Designing a minibinder for the catalytic chain of ferredoxin-thioredoxin reductase

The chemical problem at this site is that exposed hydrophobic side chains lie among acidic and basic ones, spread over helices and loops. A binder has to cover the greasy parts without leaving a buried charge unpaired. The target is the catalytic chain of a eukaryotic ferredoxin-thioredoxin reductase, and the binder is a helical miniprotein of 71 residues.

Target sequence: MDLKNTKKVAQKNKLEKGTRIKEMHNFAELYAKKTNTFFCLDPSITSVIISGLADYKERYELPLCPCRNFRSERVEIELNFWICPCVAMRERKECHCKLFVRPEDPDASQTQKIPLSTVYHNLIYNLYT

Starting binder: SEEEELIEAAVRFLIRAGIYKTEAQVRRYFAEGRYSERFVRLIRRIGEQERERDRRYDREREEYRRRRLGQ

Predicted complex (target, then binder):
């Protein structure tokens, strides 16, 4: 593979990850509103979880919970217990990742929105420096 | 120790998010204080809540599996 093709592949993969982040960002804002839950007080948590969901969505077309350690992602995809929103979140608004936080939880912010630029800034600043 | 277990869970979380390449890199950044105190406390709390809920989640998942797939 020549250097020119390697750069194009790397640039394409970066753009596709950005698209998946936008998809998971949109999902998170809509679902928080739908369920009357809020993002975490620390938006770095929100940013990291959105990125993890995007990574699973890119690899498996379905966003497995990034806070769990799975023995087999394929089994979890088939079962749909840990695909976000997971069963605990769907049934009782319990998101142990703190992506969706009940308003009575001391970790809850007052917002159901996070600017996409803030997501990228937190990922770059907190996780690459 | 219990603190080490919390840090290990947090490290696995960050590596699985695809941001860092190795556990040693994440552990060094925790030790250097590169993460905010609030971020470290929230990651540790997530790990604590996971341990407390882990057996319950395993039971729920197995029951869900049997209802859906073990017909």

All structures and binding effects here are computed with a model, and none is measured. Each step changes the binder and is compared with the parent sequence, meaning the best design so far.

Step 1. Y57→Q has a negative predicted effect, so the parent sequence stays. On the binder's third helix, Y57 lies against target W82 and E94, and with glutamine the binder cannot be placed reliably. Glutamine is still polar, so the likely loss is the broad ring that rests on the tryptophan.

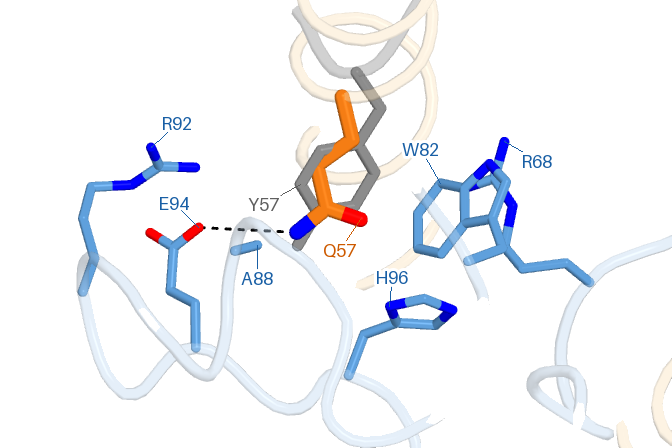
Y57→Q, with the old side chain in gray, the new one in orange and target residues, including W82, E94 and H96, in blue. Here and below, any dashes link polar atoms that lie close in one sampled model; the text follows the consensus of the predictions, so the two can differ.

Step 2. For R34→K with R61→Y, the predicted effect is negative and neither is kept. Loop residue R34 touches target T129, while R61 on helix 3 forms a salt bridge with target E76 and lies across L79 and F81. The variant has no dependable pose. Tyrosine cannot replace that salt bridge, though either change could be responsible.

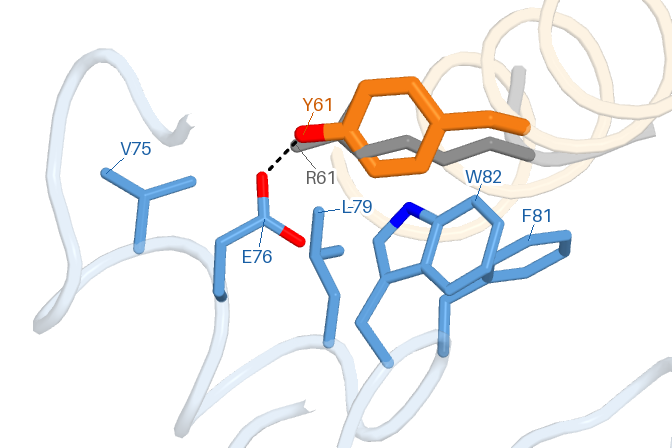
R61→Y beside target E76, L79 and F81.

Step 3. F13→L gives a positive predicted effect and enters the parent sequence. The helix 1 phenylalanine contacts target V48, I49 and C67, of which leucine keeps only C67 here. Nearby, binder R16 gains packing and a hydrogen bond to the backbone of target P66, and the backbone of binder A17 bonds to target S51, although binder L42 leaves target C40. The smaller side chain may let helix 1 settle into better polar contacts.

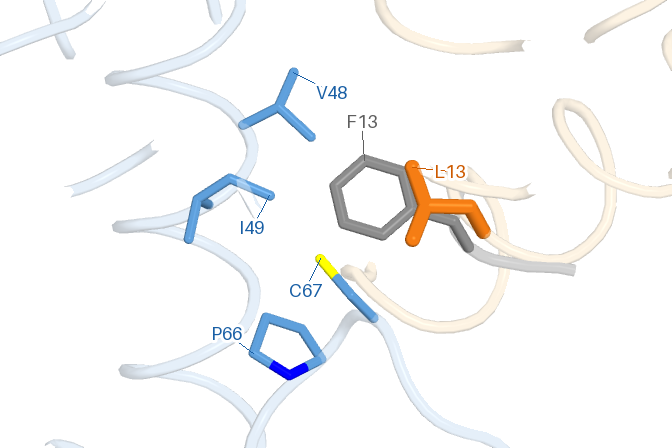
F13→L among target V48, I49, P66 and C67.

Step 4. Combining E48→Q and R61→F is strongly negative in the prediction, and both are dropped. Binder E48 only grazes target H96, whereas R61 pairs with target E76. No trustworthy complex emerges. Phenylalanine could in principle cover target L79 and F81 but offers the acid nothing, which makes it the likelier culprit.

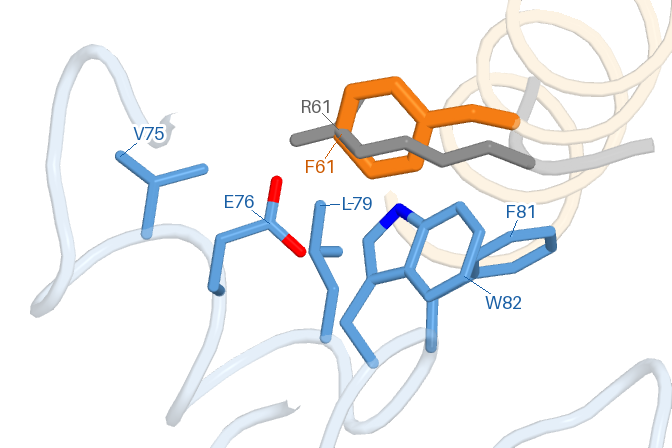
R61→F with target E76, L79, F81 and W82.

Step 5. Y35→G, Y57→F, R61→A and Y64→F together have a large negative predicted effect and are discarded. In the parent sequence, loop residue Y35 touches target N126, Y57 hydrogen-bonds to target E94, R61 pairs with target E76, and Y64 covers target L79, N80, F81 and V87. The changes strip away hydroxyls, a charge and considerable bulk. With the resulting pose uncertain, their costs cannot be separated.

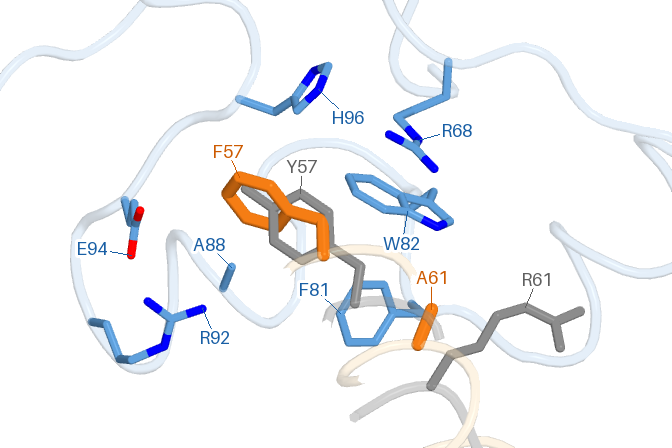
Y57→F and R61→A near target F81, W82 and E94.

Step 6. The predicted effect of A17→N plus R61→Y is strongly negative, leaving the parent sequence as it is. A17 on helix 1 bonds to target S51 through its backbone, so a larger side chain might crowd that approach. The model finds no convincing placement. Every replacement of binder R61 has fared badly, which suggests its salt bridge matters, but none has been made alone.

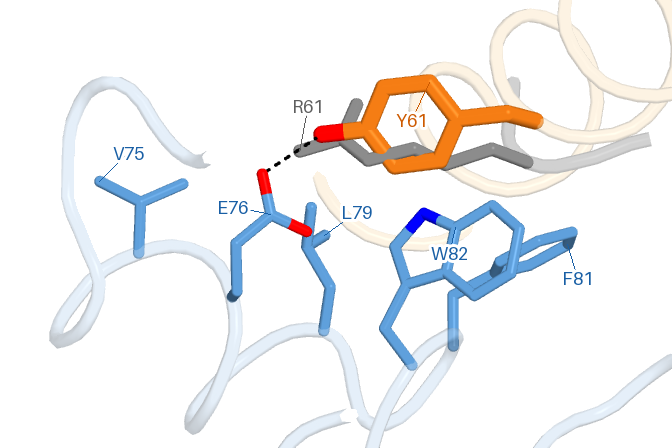
R61→Y shown against target V75, E76, L79 and F81.

Step 7. Y57→H alone produces a strongly negative predicted effect, and tyrosine stays. Tyrosine both rests on target W82 and hydrogen-bonds to E94, while the histidine variant has no reliable pose. A polar aromatic ring is apparently not enough, perhaps because histidine is too short to do both jobs.

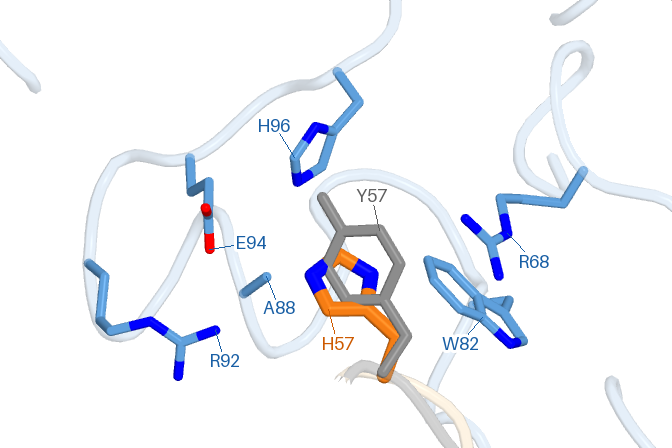
Y57→H beside target W82, E94 and H96.

Step 8. With R65→V, the predicted effect is strongly negative and the change is rejected. Binder R65 leans on target L79, and the variant cannot be docked with confidence. That modest contact hardly explains so large a loss. Valine is short and β-branched, so it may also destabilize this end of helix 3.

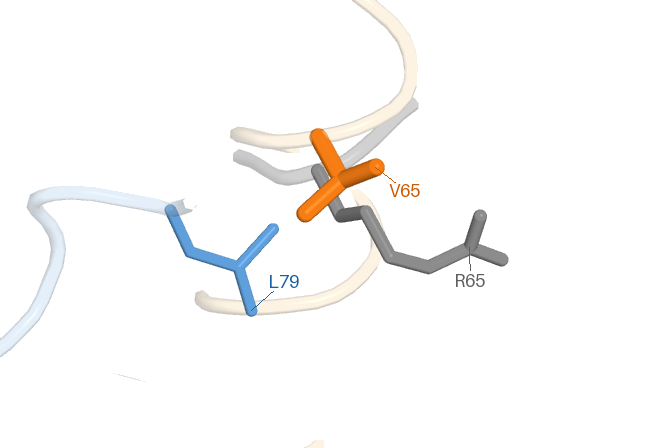
R65→V next to target L79.

Step 9. Binder R68→Y has a large negative predicted effect and is not retained. This arginine, near the end of helix 3, hydrogen-bonds to the backbone of target E78 and L79 and lies against L79. Tyrosine leaves the binding mode unresolved, plausibly because a hydroxyl cannot span neighboring carbonyls as a guanidinium group can.

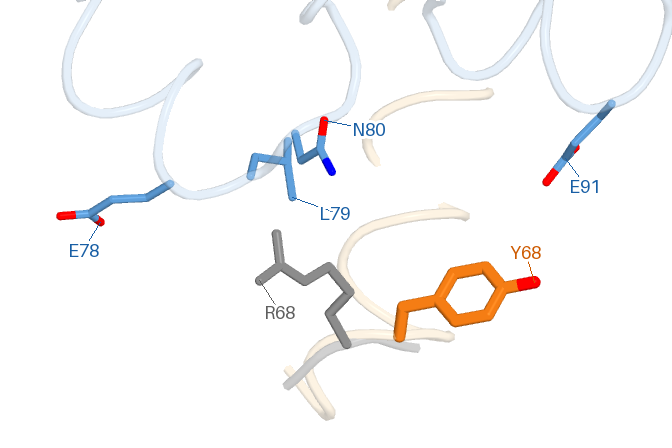
Binder R68→Y with target E78, L79 and N80.

Step 10. Y20→H, R38→K, D54→W and R68→Y are negative as a set in the prediction, so none carries forward. H20 and K38 make only glancing contacts. W54 trades a salt bridge with target R68 for packing against that residue and H96, and binder Y68 finds no lasting partner. Binder Y29 and R34 gain contacts with target Y128 and T129, but binder F39 comes away from target S44 and I45. The gains apparently fail to repay the losses.

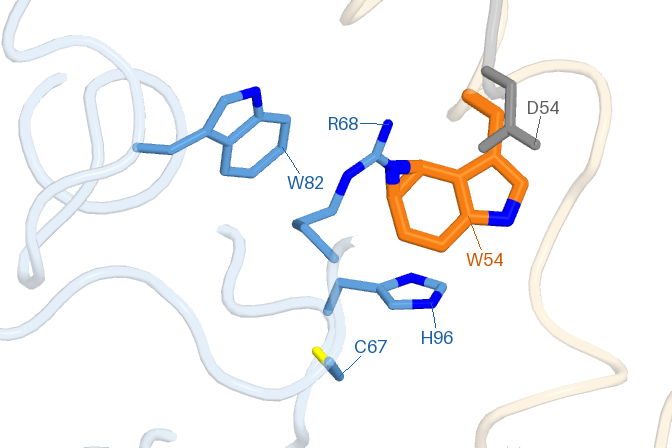
D54→W near target R68, W82 and H96.

Step 11. I43→V is predicted to have a strongly negative effect, so isoleucine remains. On helix 3, I43 touches target I45. Valine, one carbon shorter, no longer holds that contact, and binder F39 also loses target V48. This hydrophobic cluster seems to tolerate even a small gap poorly.

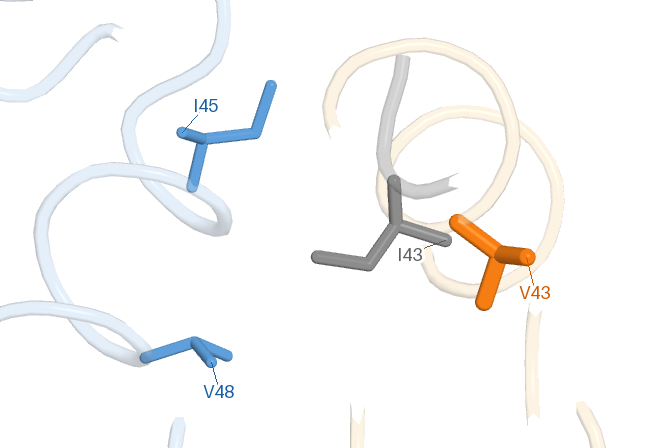
I43→V facing target I45 and V48.

Step 12. R12→W, Y20→F, R38→Q and D54→S have a positive predicted effect, and all join the parent sequence. W12 and Q38 turn marginal contacts with target N69 and D42, respectively, into proper packing. F20 loses target N126, and S54 gives up the salt bridge to target R68. Meanwhile binder L42 gains target C40 and D107, and binder R45 reaches target K98. Closer seating of helix 3 may explain the gain, but no single change can be credited.

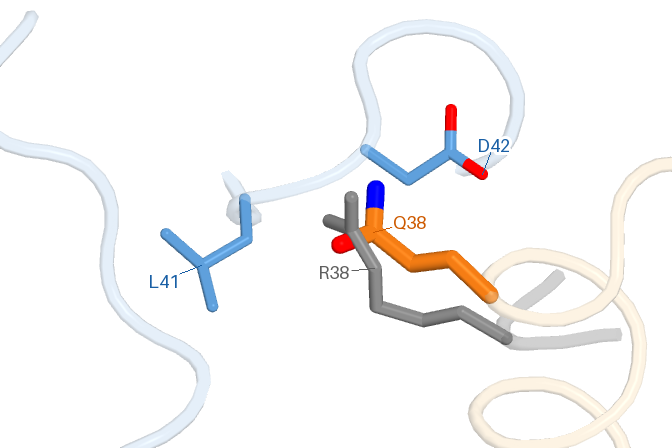
R38→Q beside target L41 and D42.

Step 13. For E50→D the predicted effect is about neutral, and the parent sequence keeps glutamate. Both acids, on helix 3, form a salt bridge with target R68 and a hydrogen bond with H96, although aspartate loses the packing against that arginine. The carboxylate appears to matter more than the length of its linker.

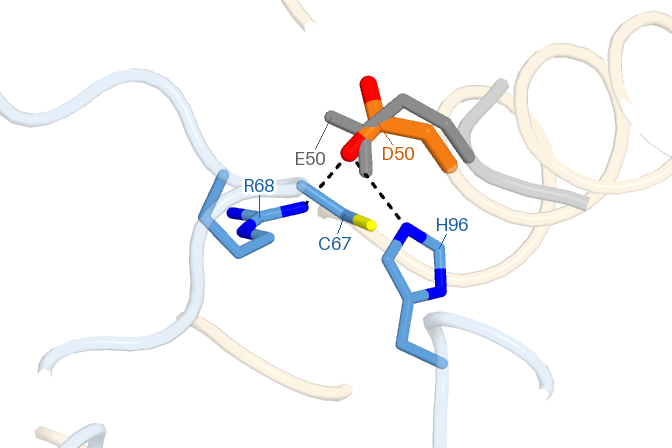
E50→D with target C67, R68 and H96.

Step 14. The charge reversal R45→E comes out positive in the prediction and is adopted. On helix 3, arginine pairs with target D107 while lying against the positive K98. Glutamate pairs with K98 instead and sits near the negative D107. Binder L42 gains target K98 and binder Q49 gains target H96, while binder E50 and R53 lose some packing. Either charge meets both attraction and repulsion here, so the advantage may be geometric.

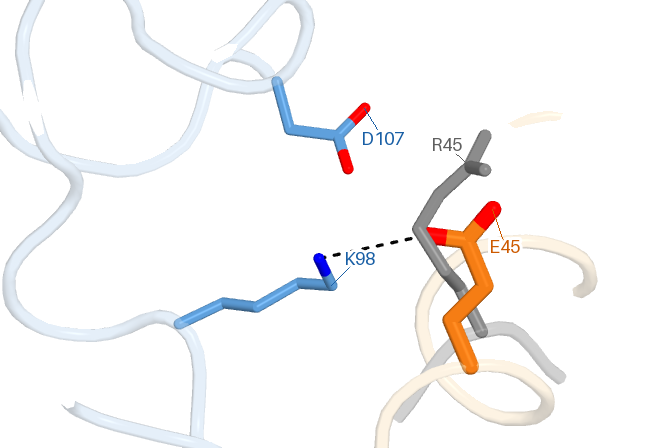
R45→E beside target K98 and D107.

Step 15. W12→S with R16→N brings a positive predicted effect, and both carry forward. Serine sheds the tryptophan's packing but keeps its hydrogen bond to target N69. Asparagine gives up the arginine's contacts with target Y56 and E73, and bonds to target N69 and the backbone of P66 and R68. Binder L13 also gains target P66, and binder Y29 engages target L127 and Y128. Short polar groups may fit this target loop better, though the changes are only tested together.

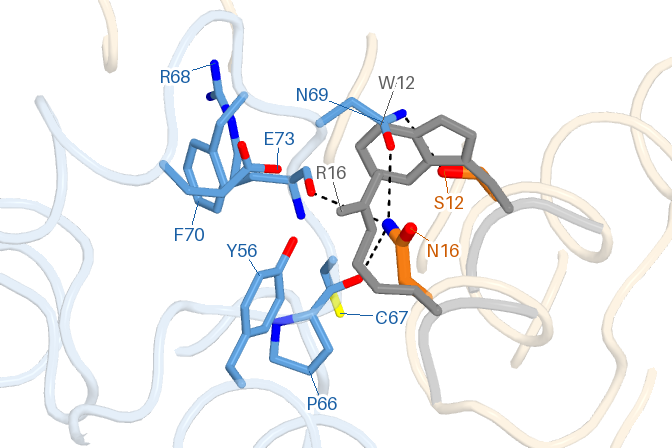
W12→S and R16→N along target P66, C67, R68 and N69.

Step 16. L14→G and R34→K yield a strongly negative predicted effect and are set aside. Glycine removes the helix 1 contact with target V48, while position 34 shifts from target Y128 to T129. Binder N16 loses its bond to target N69, and binder F20 and Y29 leave target Y128. A cavity and a more flexible helix are a plausible cause, but R34→K also appears in step 2 and cannot be cleared.

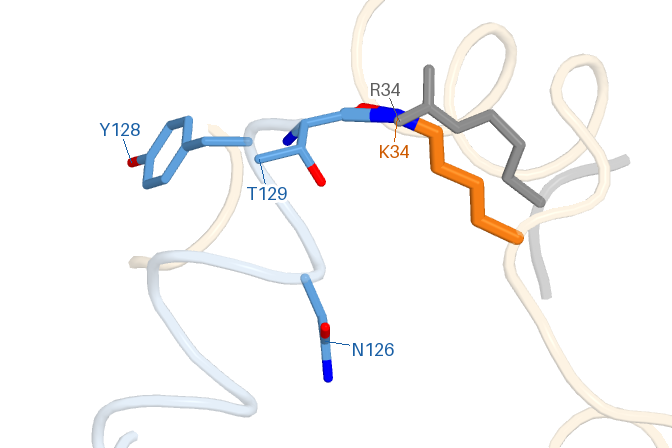
R34→K near target N126, Y128 and T129.

Step 17. I46→K has a strongly negative predicted effect, so the parent sequence stands. I46 on helix 3 nestles among target I45, C67, C97 and K98, and the lysine variant gives no credible pose. It would probably bury a charge in a largely nonpolar pocket beside another lysine.

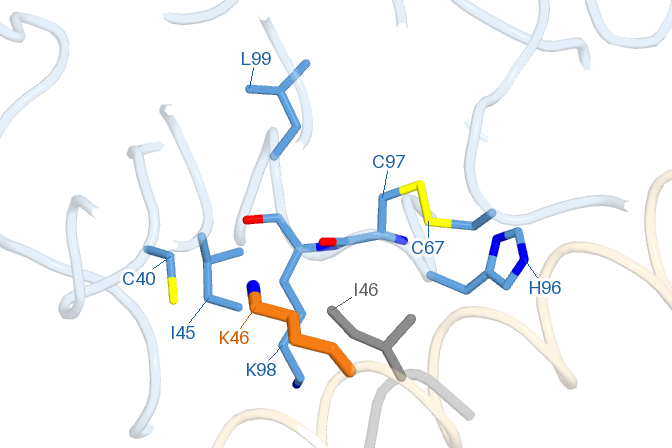
I46→K laid onto the parent sequence's pose, among target I45, C67, C97 and K98.

The best design is the one from step 15, which also inherits changes from steps 3, 12 and 14. Relative to the start it carries R12→S, F13→L, R16→N, Y20→F, R38→Q, R45→E and D54→S. It ranks far higher in predicted binding, and its interface is modelled with confidence.

Final binder: SEEEELIEAAVSLLINAGIFKTEAQVRRYFAEGRYSEQFVRLIREIGEQERERSRRYDREREEYRRRRLGQ

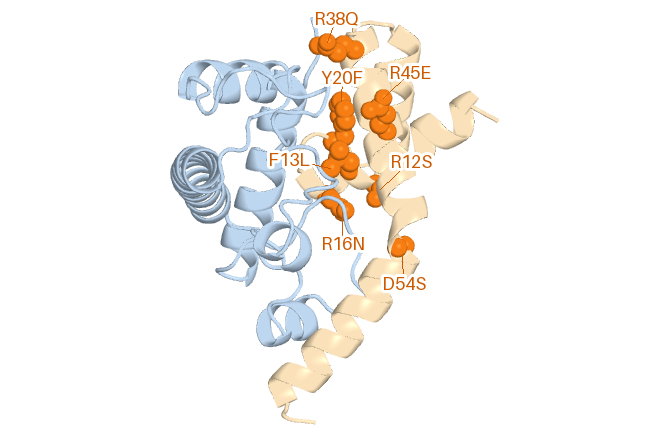
The final complex, with the target in pale blue, the binder in pale orange and side chains that differ from the start as orange spheres.

The predictions favor a closely fitted hydrophobic center, with binder L13, L14, F39, L42, I43 and I46 covering the patch around target I45, V48 and C67. Leucine is preferred to phenylalanine at 13, while shortening I43 or putting lysine at 46 should be avoided. Beside this center, they favor small hydrogen-bonding residues at binder 12 and 16, taken as a pair, glutamate at 45 facing target K98, and either acid at 50 facing target R68 and H96.

Farther along helix 3, the predictions favor tyrosine at 57 against target W82 and E94, and arginines at binder 65 and 68 around target L79. Binder R61 and Y64 also look worth keeping, though that evidence comes only from combined changes. Across this stretch, avoid trading long side chains that both pack and make polar contacts for ones with less reach or fewer hydrogen-bonding groups.